The surface this nanobody covers is largely helical, a patch of small and hydrophobic side chains with a few charged residues and adjoining loops. It belongs to the toxin component of a bacterial toxin-antitoxin system.

Target sequence: MEKGTPHCKLPVVKDLVRVGQVRATASAYSGARELGINDLAGMCAVVLALTPADFYKSMTTHANHRIWQDVYHARTAIGDQVYLKLTVIDDVLIVSFKEL

Starting nanobody: DVQLVESGGGLVQPGGSLRLSCAASGFTFSLSAMGWFRQAPGKEREFIGAILRGNDRTFYAVSVKGRFTISRDNSKNTLYLQMNSLRPEDTAVYYCAALLLLGGGTILRFYWGQGTLVTVSS

Predicted structure:
């Protein structure tokens, strides 16, 4: 399922990141490395730079229609476009971080 | 103990420039991502930008891109923020942040300075 509004408010996501309640999947780490971002701090810098205008869609997983994931189209410092997918469980989980 | 001490704030006219410094100690400076944040009265703390470990790649909030430049000097354990073309809306307390990775790189922890006030006014 998909919807046109964020499931988790972006200011809440940023607050959690700032208190260190954030992690990333192995695939997010791999995609980030391909974009020259080698660690969690770098991925979080991109999250902190997001604006509401970067929001693309919210979607559920195939495995669980109750878990919503918010997709942003972000930019790196050099202007690369990033497909960034995240959700909030107890903390922020960066699910995908890859070239758009 | 991680310590971050900002300095260089003050009063500046619109269109002016100011350079902030953040003296860091208590961690391996060159191996840490560092950032700048600001907080205007009555507003939430706003991300300004970050400089990453290793390759010194920088990221900026859209509100400051092209006007602000983050750099660092690893020999002095000092982070800098060069602010140009200052506007009244840049008035805020500016905070230095260290983004330290623990737990083999899977745990992120922010450490904050006490802030330095920048006022942009005629």
């Amino acid at each position: 399922m998909e919807k046109g509004t964020p499931h988790c408010k972006l200011p809440v996501v940023k607050d959690l990141v700032r208190v260190g309640q954030v992690r990333a999947t192995a695939s997010a780490y791999s995609g980030a490395r391909e974009l020259g971002i080698n660690d969690l701090a770098g991925m979080c810098a991109v999250v902190l730079a997001l604006t509401p205008a970067d929001f693309y869609k919210s979607m559920t997983t195939h495995a669980n229609h109750r878990i919503w994931q918010d997709v942003y189209h972000a930019r790196t410092a050099i202007g690369d476009q990033v497909y960034l997918k995240l959700t909030v469980i107890d903390d922020v989980l960066i699910v995908s971080f890859k070239e758009l | 103990d991680v310590q971050l001490v900002e300095s260089g704030g003050g009063l500046v006219q619109p269109g002016g420039s100011l350079r902030l410094s953040c003296a860091a100690s208590g961690f391996t400076f060159s191996l840490s991502a560092m950032g700048w944040f600001r907080q205007a009265p009555g507003k939430e703390r706003e991300f300004i930008g970050a400089i990453l470990r290793g390759n010194d790649r920088t990221f900026y909030a859209v509100s400051v891109k092209g006007r602000f430049t983050i750099s660092r000097d690893n020999s002095k354990n000092t982070l800098y923020l060069q602010m140009n073309s200052l506007r009244p809306e840049d008035t805020a307390v500016y905070y230095c942040a260290a983004l330290l990775l623990l737990g083999g790189g899977t745990i992120l922890r922010f450490y904050w300075g006490q802030g330095t006030l920048v006022t942009v006014s005629s």

Numbering runs sequentially along each chain, without an antibody scheme. At the start, the binder's CDR3 lies against target V17, R18, V22, D39, A41, C44 and L48. CDR2 covers target G42, A45, V46 and the region around T76, while framework residues meet target R18, L48 and A49. All structures and binding effects here, however believable, are computed rather than measured. Each variant edits the baseline, the best binder so far.

## Four edits in CDR2 and CDR3

What does F59->M + L99->S + G105->N + L108->S do? The variant scores far below the baseline and has no reliable pose. Binder F59, L99 and L108 originally supply hydrophobic packing, both leucines against target A41. Serines probably cover that surface poorly, though no single edit can be blamed.

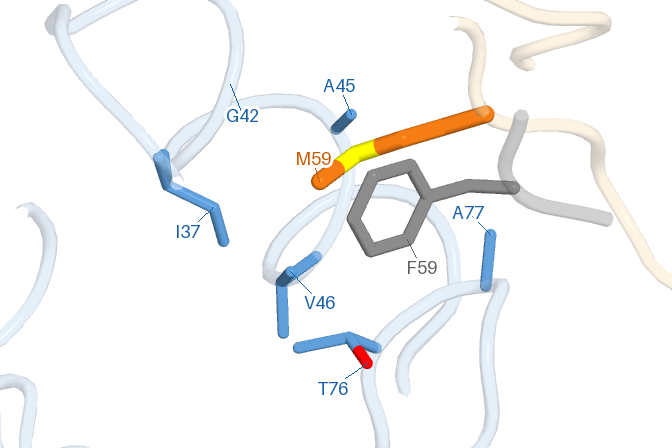
F59->M beside target I37, A45, V46 and T76, with the old side chain gray, the new one orange and target residues blue. These views use one predicted model apiece and draw its polar contacts as dashes; the description keeps to bonds found in a majority of the models.

## Arginine at 108

How does L108->R fare alone? It is predicted to destabilize the complex greatly. The CDR3 leucine rests on target V22, A41 and C44, whereas the arginine variant cannot be placed with confidence. A long, charged side chain likely suits this nonpolar patch badly.

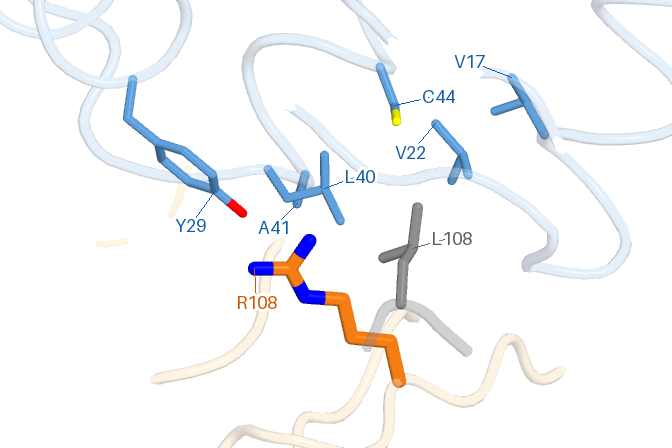
L108->R laid onto the earlier pose, near target V22, A41 and C44.

## Arginine at 107

And next door, with I107->R? This variant outperforms the baseline in silico and replaces it. The isoleucine has no lasting target contact; the arginine grazes target L40, and binder G105 gains a backbone hydrogen bond to target Y29. The benefit may be indirect, through how CDR3 settles.

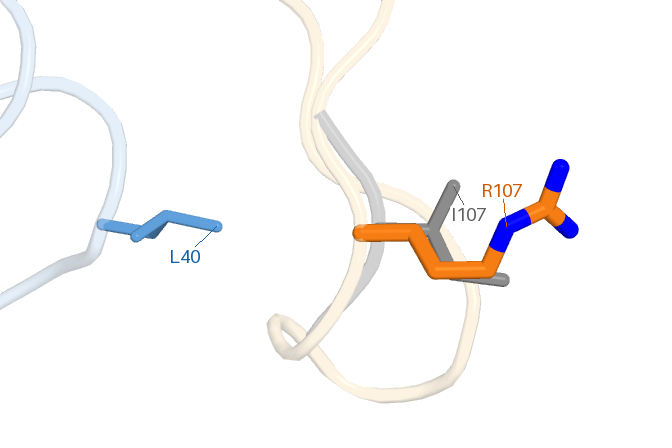
I107->R beside target L40.

## Leucine at 53

Does R53->L matter in CDR2? It scores about level with the baseline and is not kept. The arginine only brushes target D39, and the leucine has no consistent partner. Elsewhere, binder S32 gains a hydrogen bond to target D39 and binder F37 meets target L48, without net benefit.

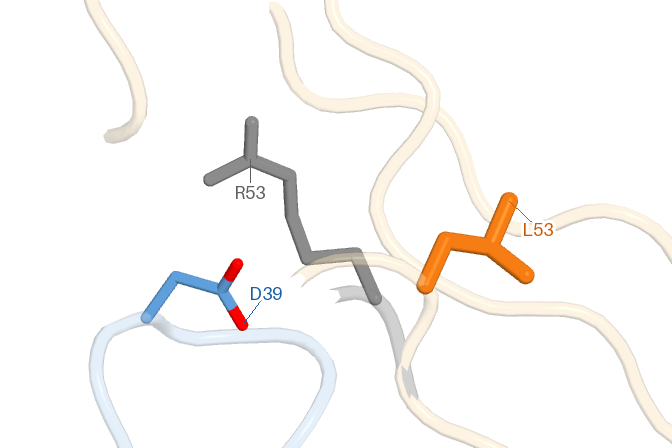
R53->L beside target D39.

## Four contact positions

What follows from L52->D + R57->I + L101->V + F110->I? The set is computed to be unfavorable and is dropped. Binder L52 lies on target G42, while its replacement puts a negative charge near target D39, probably causing repulsion. Binder I57 touches target A77 but gives up hydrogen bonds to the target backbone. Binder I110 keeps target R18 but loses V17 and L48. New contacts, including a salt bridge from binder E44 to target R18, apparently do not compensate.

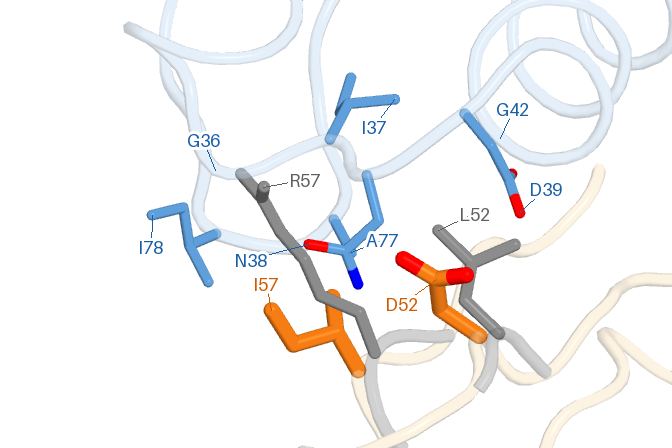
R57->I + L52->D among target G36, D39, G42, A77 and I78.

## Serine at 107

What about a small polar residue, R107->S? It underperforms in silico, so arginine stays. Both side chains merely skim target L40, and the contacts do not explain the difference.

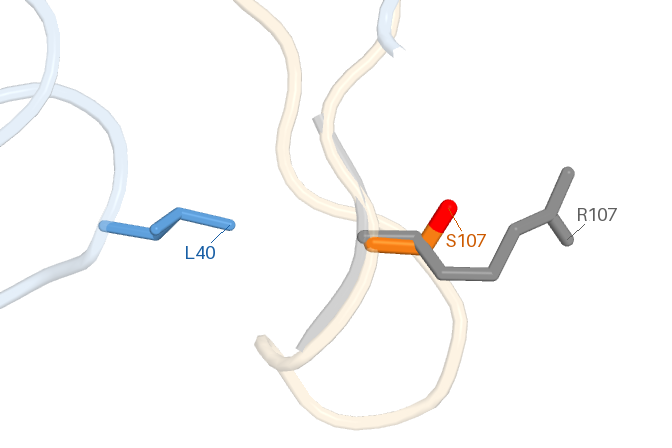
R107->S beside target L40.

## Serine at 57

Does R57->S behave the same way? It is computed to be roughly neutral, and the baseline stands. The arginine hydrogen-bonds to the backbone of target L35 and G36 and leans on I78. Serine only grazes target A77, which binder F59 now also contacts. Those hydrogen bonds seem dispensable, or offset by the new packing.

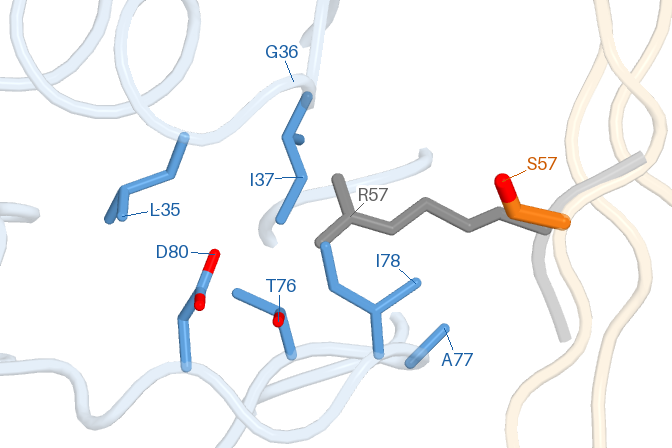
R57->S near target L35, G36, A77 and I78.

## Serine at 55

What happens with N55->S, also in CDR2? Predicted stability hardly changes, and the edit is not carried forward. A faint contact with target G36 disappears, suggesting it contributes little.

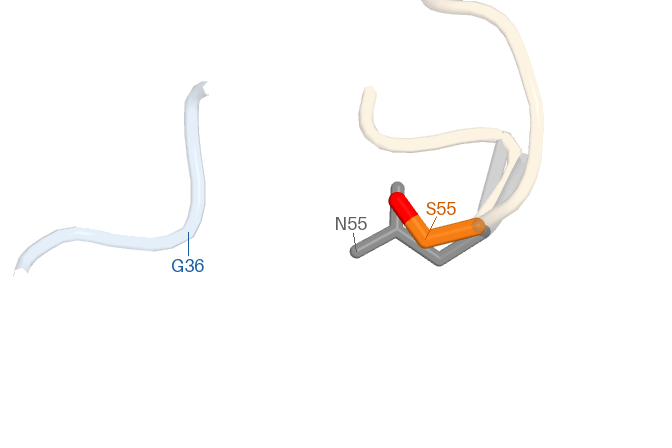
N55->S beside target G36.

## Proline at 110

How does CDR3 respond to F110->P? The variant scores far below the baseline. Phenylalanine spans target V17, R18 and L48; with proline, no dependable pose emerges. Proline both removes the broad aromatic surface and constrains the backbone, and either could be responsible.

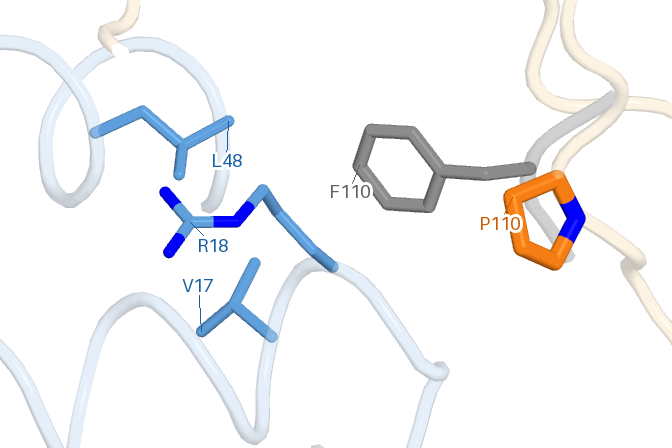
F110->P laid onto the earlier pose, near target V17, R18 and L48.

## Edits in all three loops

What comes of L31->I + G54->D + D56->G + T106->P? The combination is computed to be strongly unfavorable, and its placement is uncertain. Binder positions 31, 54 and 56 have no persistent target contacts, and T106 only brushes target V22, Y29 and L40. Moving glycines and adding proline may distort the loops, but the contacts leave the cause open.

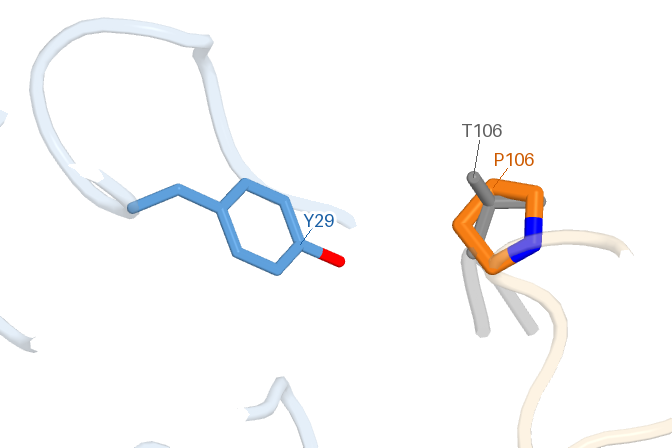
T106->P beside target Y29.

## Tyrosine at 33

What does a larger residue do in CDR1, with A33->Y? It underperforms severely in silico. The alanine just reaches target A41, and the tyrosine variant finds no convincing pose. There is probably too little room for a ring.

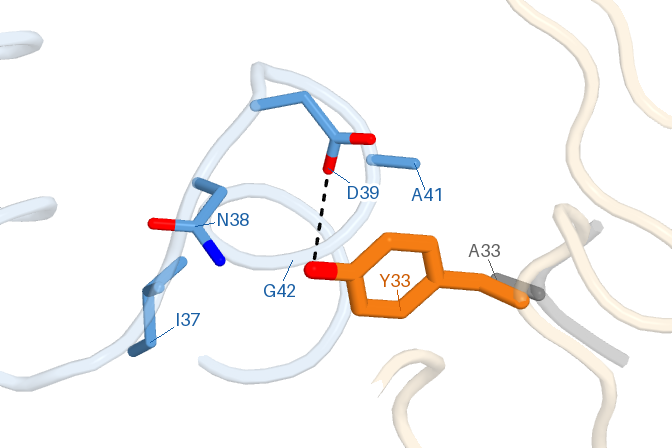
A33->Y near target D39, A41 and G42.

## Threonine at 108

How does the uncharged edit L108->T compare with the baseline? It scores far below, with no trustworthy pose. Shorter and more polar, threonine presumably cannot reproduce leucine's fit against target V22, A41 and C44. Charge is thus not the only way to upset this position.

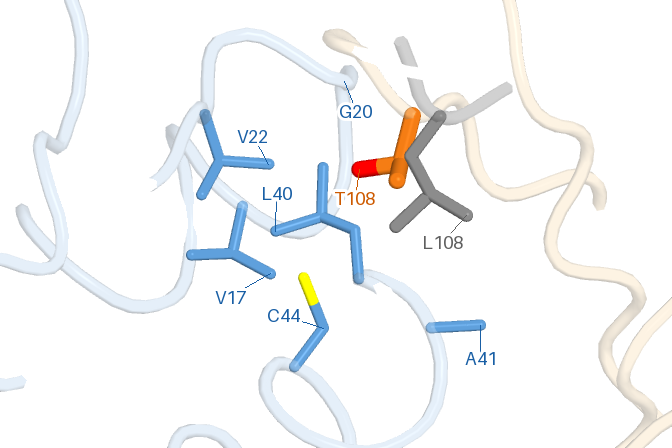
L108->T near target V22, A41 and C44.

## Asparagine at 59

What is the effect of F59->N? A large destabilization of the complex is predicted. The CDR2 ring covers target I37, A45, V46 and T76, while the asparagine variant has no clear binding mode. A small amide is likely a poor partner for this mostly hydrophobic surface.

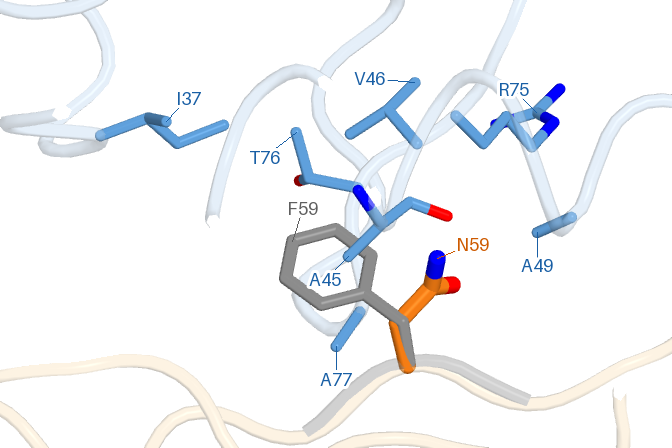
F59->N laid onto the earlier pose, near target I37, A45, V46 and T76.

## Two edits in each of two loops

Where does L52->T + N55->Q + R107->A + L108->F land? It scores far below the baseline and cannot be reliably positioned. Phenylalanine may crowd target V22, A41 and C44, where leucine fits. However, the variant also removes binder R107 and alters the residue on target G42, so the causes cannot be separated.

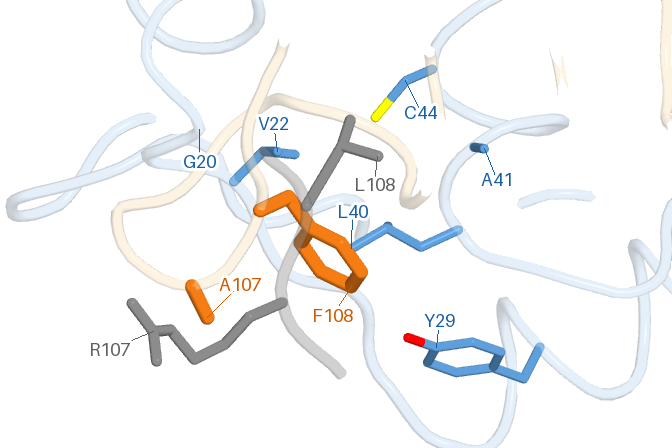
L108->F + R107->A laid onto the earlier pose, near target V22, L40, A41 and C44.

## Positions 58, 59, 99 and 106

And T58->I + F59->L + L99->M + T106->D? This set is predicted to stabilize the complex and becomes the baseline. Binder L59 retains target A45 and V46 while losing I37 and T76, and binder M99 still rests on target A41. Positions 58 and 106 keep their light contacts. Binder F37 and L101 gain packing against target L48 and A41, respectively. The hydrophobic face may seat better, though no single edit can take the credit.

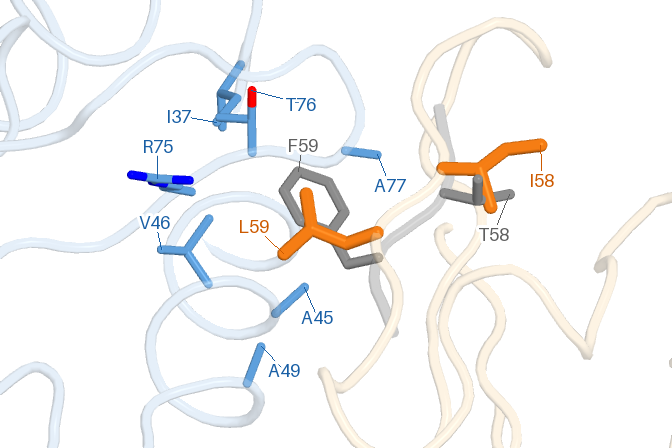
F59->L + T58->I near target A45, V46, T76 and A77.

## Isoleucine at 57

What does R57->I do on its own? It scores about the same as the new baseline, so arginine remains. Either side chain lies against target G36, and binder L59 gains contact with target A77. As with serine, the position appears tolerant.

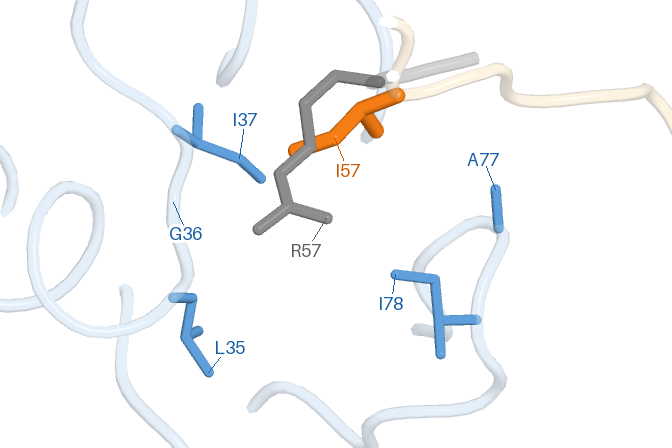
R57->I near target G36, A77 and I78.

## Position 59 revisited

Is the answer any different for asparagine now, with L59->N? The edit is computed to be strongly unfavorable. Leucine's packing on target A45 and V46 gives way to an uncertain pose. Since the two side chains are similar in size, polarity is the likelier problem.

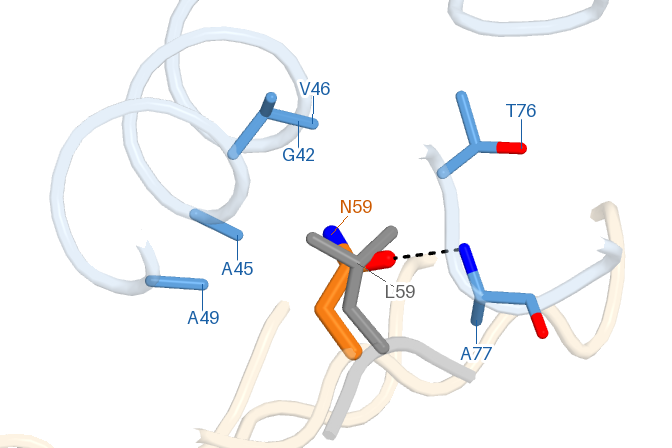
L59->N near target A45, V46 and A49.

## What this target wants

The best design carries T58->I + F59->L + L99->M + T106->D + I107->R. It scores far above the start, and its interface is predicted with confidence.

Final nanobody: DVQLVESGGGLVQPGGSLRLSCAASGFTFSLSAMGWFRQAPGKEREFIGAILRGNDRILYAVSVKGRFTISRDNSKNTLYLQMNSLRPEDTAVYYCAAMLLLGGGDRLRFYWGQGTLVTVSS

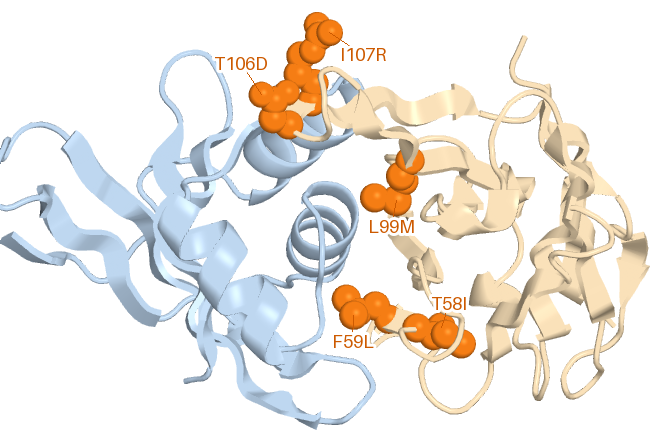
The final complex, with the target pale blue, the binder pale orange and side chains that differ from the start as orange spheres.

The predictions favor a closely fitted hydrophobic face against the target's helices. The clearest requirements are leucine at binder 108 for target V22, A41 and C44, and leucine or phenylalanine at binder 59 for target A45 and V46. Binder F110 also appears important, bridging target V17, R18 and L48. Around these, binder L52 covers target G42, binder M99 and L101 cover target A41, and framework F37, F47 and W112 extend the packing to target L48, A49 and R18.

The predictions also prefer a small residue at binder 33 and arginine at 107, despite their slight contacts, while positions 53, 55 and 57 tolerate the single edits tried. They argue against polar side chains at 59 or 108, bulk at 33 and proline at 110. Less certainly, because the evidence comes from combined edits, they discourage a negative charge near target D39 and glycine or proline changes that could reshape the loops.